User: The target is the molybdopterin synthase sulfur carrier subunit from Carboxydothermus.

Target sequence: MSNISVQVKVDNFLLKNSLRLKACHEIVEVPELSSISTLLEIIGLNKDLISFVTVNGERKDLAYKLQENDVVAFYPYISGG

Starting antibody Fv, with each chain (H: heavy, L: light) numbered sequentially: VH: QVQLVQSGAEVKKPGSSVKVSCKASGGTFRNSIWSWVRQAPGQGLEWMGWIVPIFGLKNYAQKFQGRVIITADESSNTAYMELNSLKSEDTAVYYCAKSDFGPPSSYSYSPSPYSEIWGQGTMVTVSS VL: DIVLTQTPLSLPVSLGDQASISCRSSQSLLNKFGINRLHWYLQKPGQSPKLLIYKASNRASGVPDRFSGSGSGTDFTLKISRVEAEDLGVYFCSQSLSKGGRTFGAGTKLELK

In silico complex, binder last:
């Protein structure tokens, strides 16, 4: 089995909107070659809720291919817009 | 209980191709990783590649890149491995294996036990 | 390429003995989250491999607690506290780091004296 591990960081709003996340900081195992878009599908989180994403503190698009040890932080849209 | 049943043994000539099937008796098809591993007589295990059907992801070992094609058919709950340009050193038992994937609940990937299911193996003999 | 070296290649035992099998990796298999990408399989004669231990120390579903895995980084050990007849066969370690796929050790044959 060829999985990699990434840490997913979300706020409480995104956590409540995820089908499979149990905590705001969670280690998630995904298949090798998975994109951030694939990660969203695996954790059951709608991409339309995501304003931007960072990997290891740097902004990335959803096509970015995840690497072992990546720390992926998802940020929701700011309310009122 | 989910089982993987592979197609029967084959005898092939050098230069030909073989396509081995691996059918699951149940379980999830799309949310799983299907892997192919071979074992030459009296030898160890050699990873060939895998497919994740729901995402269309595939990965092949460098040694087999260009000769192996791994596919999956959801309607029949079956994965396939095709090996082309067969040589005598391709004589081996070919195994499929299946595991499910999903987010873990903790650092140790959940207190729940992980399982991996293997097919019975398919002997492919490339004639002398 | 990650090379896994198993020792011993053959391990004769009597039933009820404790058994210990080593796997050494040419590269660290530990990620920064504390996860070792090292797994153990048993293959009985004429059968397909069966997963015993995943991520160095976790027993797979249906695996008895007499099997335990330990180690981290480059050095890993599989222990059987009391060998039973059904435990005989060839044990393989395997690594699953990304890039380059999986590799397997050459195997350790656990056999009766």
């Amino acid at each position: 089995m060829s999985n990699i591990s990434v840490q997913v960081k979300v706020d409480n709003f995104l956590l409540k909107n995820s089908l499979r996340l149990k905590a705001c900081h969670e280690i998630v195992e995904v298949p090798e070659l998975s994109s951030i878009s694939t990660l969203l599908e695996i954790i059951g989180l709608n991409k339309d809720l995501i304003s931007f994403v960072t990997v290891n503190g740097e902004r990335k698009d959803l096509a970015y291919k995840l690497q072992e040890n990546d720390v992926v932080a998802f940020y929701p849209y700011i309310s009122g817009g | 209980q989910v089982q993987l049943v592979q197609s029967g043994a084959e005898v092939k000539k050098p230069g030909s191709s073989v396509k081995v099937s691996c059918k699951a008796s149940g379980g999830t098809f799309r949310n799983s990783i299907w892997s192919w591993v071979r074992q030459a007589p009296g030898q160890g295990l050699e990873w060939m590649g895998w497919i994740v059907p729901i995402f269309g992801l595939k990965n092949y070992a460098q040694k087999f890149q260009g000769r192996v094609i791994i596919t999956a058919d959801e309607s029949s709950n079956t994965a396939y491995m095709e090996l082309n340009s067969l040589k005598s050193e391709d004589t081996a038992v070919y195994y499929c294996a299946k595991s499910d994937f999903g987010p873990p609940s903790s650092y140790s990937y959940s207190p729940s036990p992980y399982s991996e299911i293997w097919g019975q193996g398919t002997m492919v003999t490339v004639s002398s | 390429d990650i090379v896994l070296t198993q020792t011993p290649l053959s391990l004769p035992v009597s039933l009820g003995d404790q058994a210990s099998i080593s796997c050494r990796s040419s590269q660290s298999l530990l990620n920064k989250f504390g996860i070792n990408r090292l797994h153990w399989y048993l293959q009985k004669p004429g059968q397909s491999p069966k997963l015993l231990i995943y991520k160095a120390s976790n027993r797979a579903s249906g695996v008895p607690d007499r099997f335990s895995g330990s180690g981290s980084g480059t050095d890993f050990t599989l222990k059987i506290s009391r060998v039973e007849a059904e435990d005989l066969g060839v044990y393989f370690c395997s690594q699953s780091l990304s890039k380059g796929g999986r590799t397997f050790g050459a195997g350790t044959k656990l056999e009766l004296k």

Expert: Every structure here is modelled, and each effect on binding is a computed judgment from how a prediction rates the interface, with nothing measured.

User: With the starting design as the parent, what do H:Leu57His and L:Arg37Phe do?

Expert: Predicted affinity decreases sharply, and no reliable complex emerges. In the parent, H:Leu57 rests against the target's Leu33, while L:Arg37 hydrogen-bonds to target Ser5 and forms salt bridges with Glu29 and Glu68. Phenylalanine can make none of those polar contacts, though either swap could be responsible.

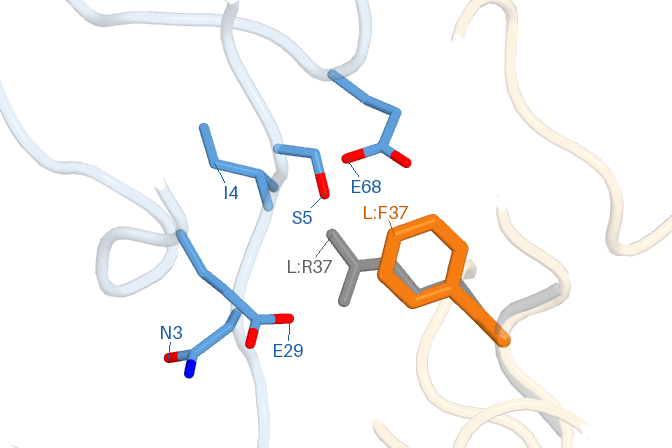
L:Arg37Phe on the parent's pose near target Ser5, Glu29 and Glu68, with the old side chain gray, the new one orange and target residues blue. Dashes in these pictures mark polar contacts in a single prediction; the text counts only contacts that most of the models share.

User: What about H:Leu57Phe with L:Asn31Asp?

Expert: The pair ranks far lower, and its placement is uncertain. L:Asn31 in CDR-L1 donates a hydrogen bond to the target's Glu68, so aspartate would probably set two negative charges together. Phenylalanine may also fit poorly against target Leu33. The two effects cannot be separated.

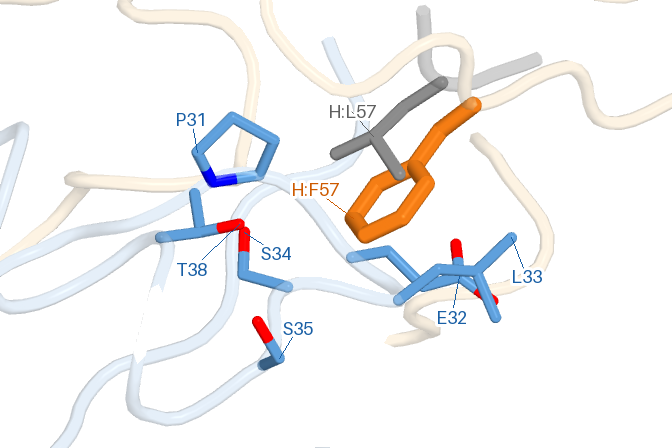
H:Leu57Phe on the parent's pose, near target Glu32, Leu33 and Ser34.

User: How does H:Tyr107Leu fare?

Expert: It ranks about level, so the parent stays. In CDR-H3, the tyrosine lies against the target's Ile27, whereas leucine meets Arg20, Glu26 and Val28. Elsewhere, H:Trp50 loses its hydrogen bond to target Ser2, and H:Phe101 and H:Pro103 lose packing. The gains and losses may simply cancel.

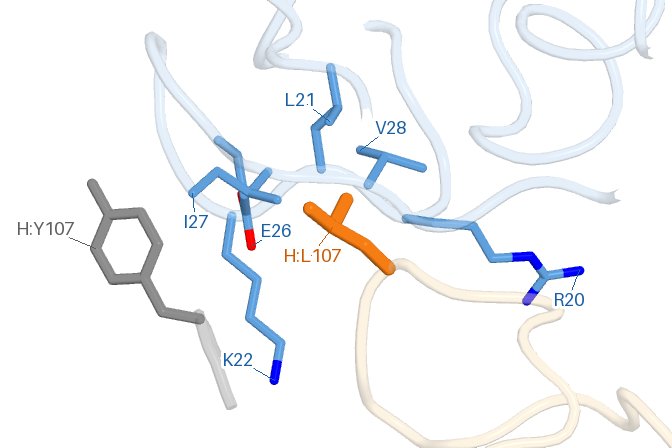
H:Tyr107Leu by target Arg20, Glu26, Ile27 and Val28, with the old binder laid onto the new pose.

User: And H:Val52Arg together with H:Leu57Val?

Expert: This variant is far inferior by the score, with no dependable binding mode. Both CDR-H2 residues cover nonpolar parts of the target, H:Val52 on Pro31 and H:Leu57 on Leu33. A long, charged arginine could crowd the proline, and the shorter valine might fall short of the leucine.

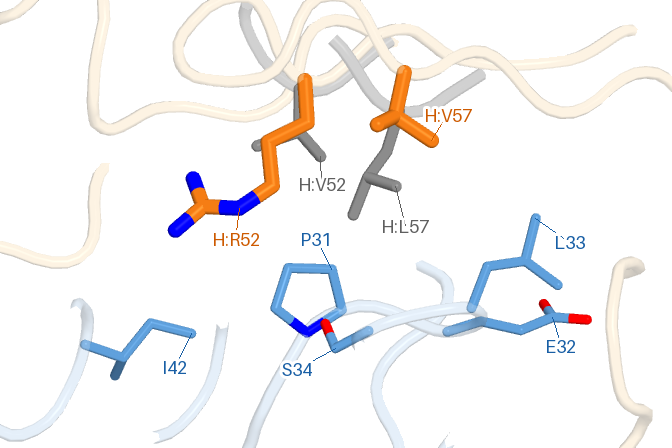
H:Val52Arg and H:Leu57Val on the parent's pose, near target Pro31 and Leu33.

User: What happens with L:Ile35Val?

Expert: Predicted affinity is essentially unchanged, and the swap is not kept. Isoleucine only grazes the target's Ser5 and Ile27, and valine similarly brushes Ser5 and Glu29. L:Asn31 gains a hydrogen bond to Ser5 while CDR-H3 loses some packing. One carbon fewer seems to matter little at such a peripheral position.

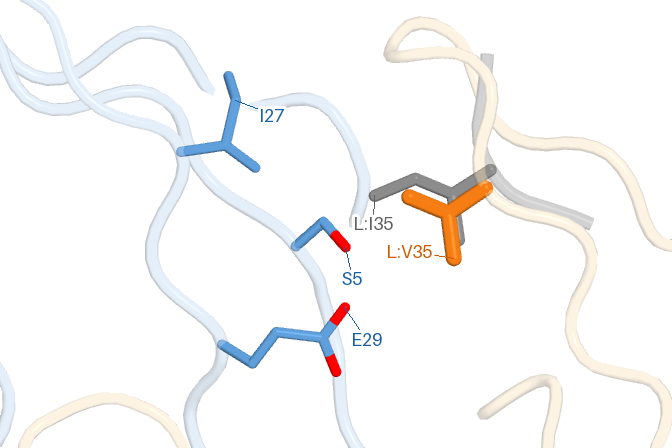
L:Ile35Val beside target Ser5, Ile27 and Glu29.

User: Next are L:Arg37Asp and L:Ser96Tyr.

Expert: They rank much lower, and the model cannot settle on a complex. Aspartate reverses the charge that pairs with the target's Glu29 and Glu68, probably turning attraction into repulsion. Tyrosine adds bulk where the small L:Ser96 of CDR-L3 meets target Met1, which could also contribute.

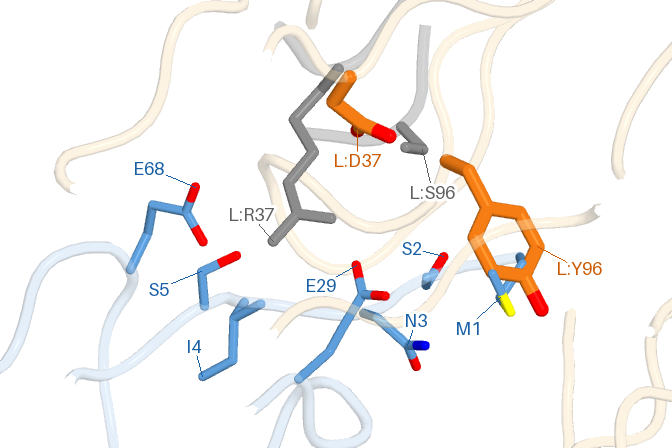
L:Arg37Asp and L:Ser96Tyr on the parent's pose, near target Met1, Glu29 and Glu68.

User: How do L:Phe33His and L:Ser96Thr compare with the parent?

Expert: They are greatly inferior by the score, leaving no trustworthy pose. L:Phe33 spreads over the target's Ser5, Val6, Gln7, Ile27, Asn69 and Val71, a largely strand surface that plausibly suits a hydrophobic ring better than polar histidine. Threonine's extra methyl beside target Met1 cannot be ruled out as a cause.

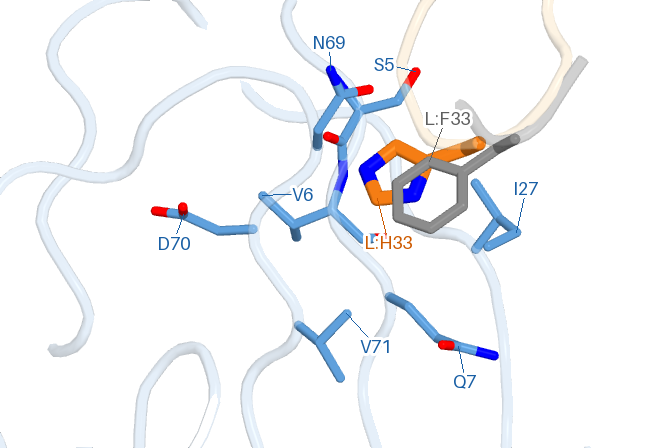
L:Phe33His on the parent's pose, near target Ser5, Gln7, Ile27 and Val71.

User: What of H:Leu57Thr plus L:Ile35Ser?

Expert: Again predicted affinity decreases steeply, with no convincing arrangement of the complex. Both swaps replace a hydrophobic side chain with a small polar one. H:Leu57 has the firmer contact to lose, with target Leu33, but serine at L:35 might also unsettle its loop.

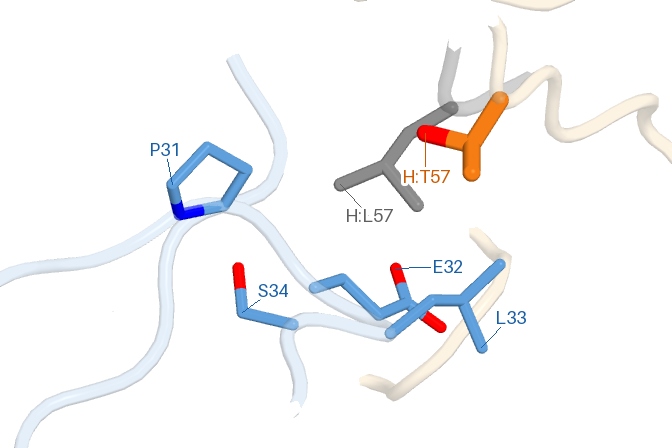
H:Leu57Thr on the parent's pose, near target Pro31 and Leu33.

User: What follows from H:Phe101Met and H:Ser106Arg?

Expert: The ranking hardly moves, and neither swap is adopted. Methionine trades phenylalanine's contact with target Ile42 for one with Pro31, which H:Phe55 now reaches too. Serine only skims target Ile27, and arginine finds no lasting partner. H:Pro103 and H:Pro104 lose packing, so the contacts appear to be reshuffled without net benefit.

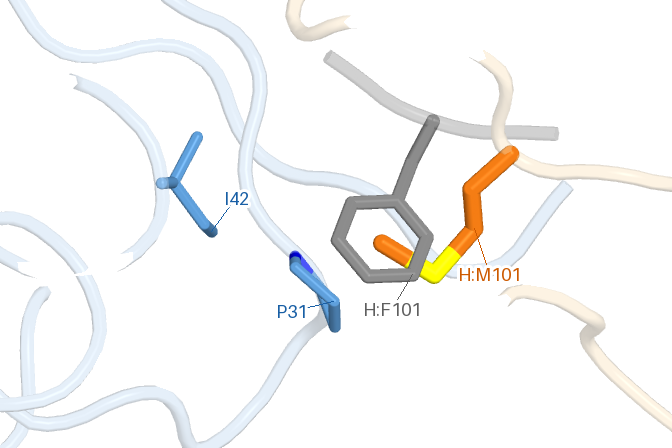
H:Phe101Met near target Pro31 and Ile42.

User: What does L:Arg102Gly do?

Expert: Predicted affinity increases, and this becomes the parent. The CDR-L3 arginine lies against the target's Met1, while glycine makes no stable contact. However, L:Gly100 gains a backbone hydrogen bond to target Glu32, L:Leu97 reaches Glu68, and L:Arg37 bonds to the backbone of Asn3. Removing the long side chain may let the light chain seat better, outweighing the packing lost by H:Pro103 and H:Pro104.

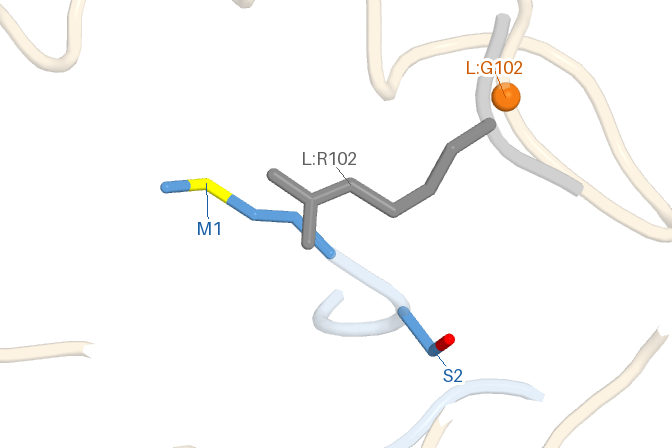
L:Arg102Gly beside target Met1 and Ser2.

User: On that parent, what about L:Phe33Gly and L:Arg37Trp?

Expert: The design ranks far lower and has no credible docked structure. Glycine removes the ring covering the target's surface around Ile27 and Val71, and tryptophan removes the charge between Glu29 and Glu68. Either loss might be enough.

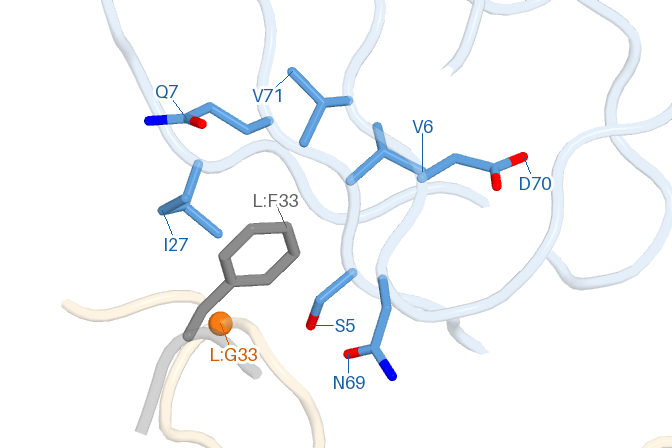
L:Phe33Gly on the parent's pose, near target Val6, Ile27 and Val71.

User: And H:Phe55Glu with L:Ser96Pro?

Expert: The result is inferior by the score, and the pose shifts. H:Phe55 sits on Thr38, Glu41 and Ile42 of a target helix, whereas glutamate hydrogen-bonds to Ser35 and Thr38. Proline still touches target Met1. H:Arg30 gains a salt bridge to Glu41, but L:Arg37 loses Ser5 and L:Leu97 loses Glu68. The new polar contacts apparently fail to compensate, although proline may share the blame.

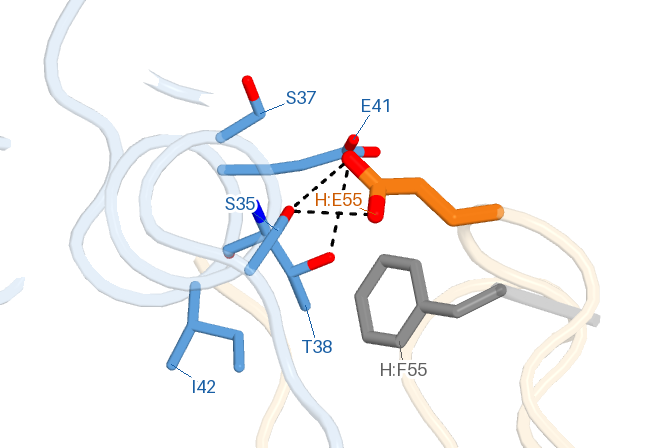
H:Phe55Glu near target Ser35, Thr38, Glu41 and Ile42.

User: How do H:Tyr107Gln and H:Tyr109Arg perform?

Expert: They rank higher, and both carry forward into the parent. The tyrosines touch target Arg20 and, faintly, Glu29, yet neither replacement holds a contact. Instead, H:Asp100 gains a backbone hydrogen bond to target Asn3, H:Gly102 pairs backbone to backbone with Glu29, and H:Pro103 regains Arg20. This suggests a better-seated CDR-H3, without showing which swap is responsible.

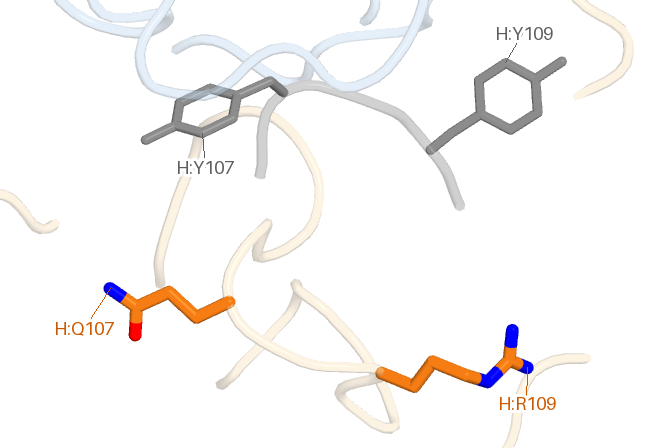
H:Tyr107Gln and H:Tyr109Arg, with the old binder laid onto the new pose and no target residue close enough to draw.

User: What is the effect of L:Arg37Tyr alone?

Expert: It brings a large decrease in predicted affinity. Tyrosine still hydrogen-bonds to the target's Ser5 and bonds to Glu68, but both salt bridges disappear, as do the new CDR-H3 backbone bonds. Hydrogen bonding seems unable to substitute for the positive charge, which fits the trials with phenylalanine, aspartate and tryptophan here.

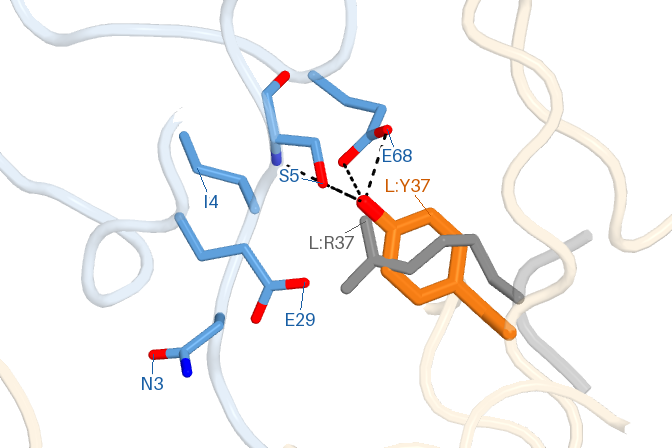
L:Arg37Tyr near target Ser5, Glu29 and Glu68.

User: And H:Leu57Arg by itself?

Expert: That ranks far below the parent. The contact with target Leu33 goes, arginine ends up near the like-charged Lys65, and CDR-H3 loses its backbone bonds to Asn3 and Glu29. Repulsion cannot account for the earlier uncharged replacements, so a need for leucine's shape and hydrophobicity is the broader inference, though those trials each had another swap.

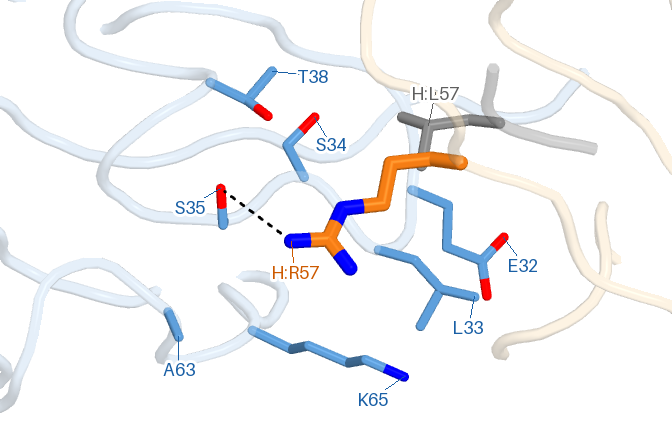
H:Leu57Arg near target Leu33 and Lys65.

User: Where does L:Ile35Leu land?

Expert: It is comparable by the score, so isoleucine stays. Both side chains just skim the target's Ser5 and Ile27, and a new hydrogen bond from H:Trp50 to target Glu32 brings no clear benefit. As with valine, a similar aliphatic residue seems tolerated.

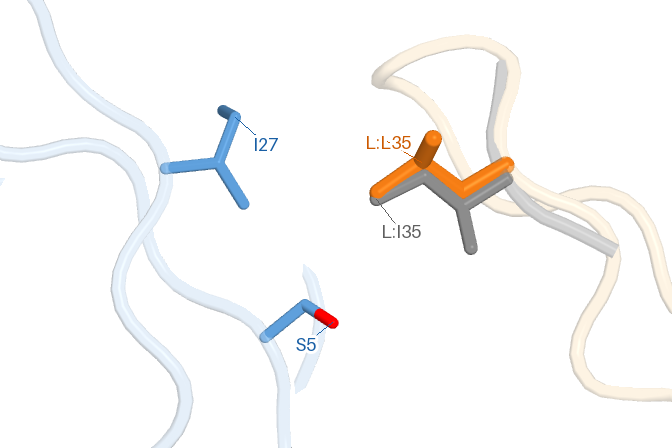
L:Ile35Leu beside target Ser5 and Ile27.

User: What about H:Ile54Arg and H:Pro104Tyr?

Expert: The pair is superior by the score and joins the parent. In CDR-H2, isoleucine has no regular partner, whereas arginine forms a salt bridge with the target's Glu41. Tyrosine only brushes target Glu26 and Ile27, and H:Pro103 takes over the packing against Glu26. H:Pro113 and H:Tyr114 move onto Glu29, which loses its salt bridge to L:Lys55. Both the added charge pair and the rearranged loop could help.

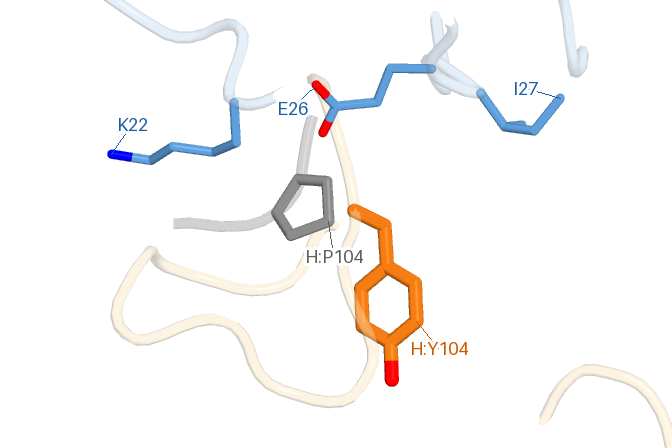
H:Pro104Tyr near target Lys22, Glu26 and Ile27.

User: What does H:Arg109Tyr do?

Expert: Predicted affinity decreases, so arginine is retained. Neither residue keeps a contact with the target. With tyrosine restored, L:Lys55 regains Glu29, but H:Pro113 and H:Tyr114 leave it, and H:Trp47 loses target Met1. This isolates a benefit of arginine in this parent, perhaps through loop shape or overall charge, as direct contacts do not explain it.

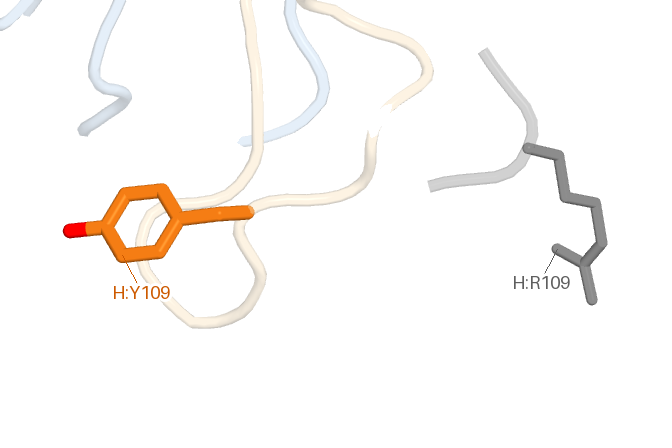
H:Arg109Tyr, with the old binder laid onto the new pose and no target residue near enough to draw.

User: Which design is best overall?

Expert: The one carrying L:Arg102Gly, H:Tyr107Gln, H:Tyr109Arg, H:Ile54Arg and H:Pro104Tyr. It ranks far higher than the start, with a confidently predicted interface.

Its sequence: VH: QVQLVQSGAEVKKPGSSVKVSCKASGGTFRNSIWSWVRQAPGQGLEWMGWIVPRFGLKNYAQKFQGRVIITADESSNTAYMELNSLKSEDTAVYYCAKSDFGPYSSQSRSPSPYSEIWGQGTMVTVSS VL: DIVLTQTPLSLPVSLGDQASISCRSSQSLLNKFGINRLHWYLQKPGQSPKLLIYKASNRASGVPDRFSGSGSGTDFTLKISRVEAEDLGVYFCSQSLSKGGGTFGAGTKLELK

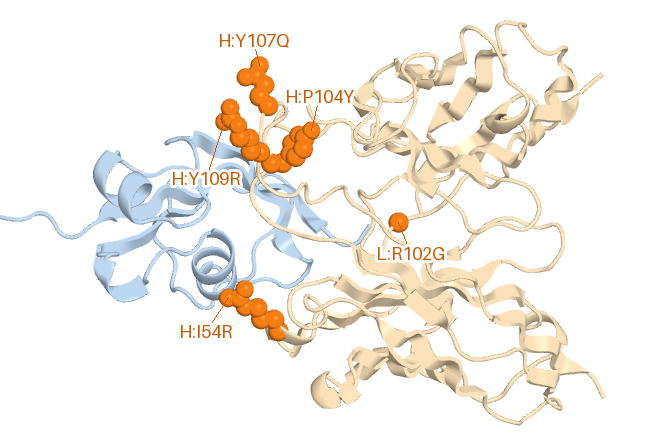
The final complex, with the target pale blue, the binder pale orange and the side chains that differ from the start as orange spheres.

User: So what does this target want from a binder?

Expert: The predictions favor arginine at L:37, between target Glu29 and Glu68, and leucine at H:57, against target Leu33. Single swaps support both. With less certainty, since the evidence comes from paired swaps, they favor phenylalanine at L:33 over the target's strands and at H:55 on its helix, a compact valine at H:52 against Pro31, a neutral hydrogen-bond donor at L:31 for Glu68, serine at L:96 beside Met1, and arginine at H:54 for Glu41.

They also favor residues that appear to help their loops sit well without gripping the target themselves, namely glycine at L:102 and arginine at H:109. The higher-ranking designs add backbone hydrogen bonds from those loops to target Asn3, Glu29 and Glu32. L:35 accepts isoleucine, valine or leucine about equally.

The predictions argue against removing or reversing the charge facing the target's Glu29 and Glu68, and against putting charged or polar side chains on its hydrophobic contacts, especially a positive charge at H:57 near Lys65.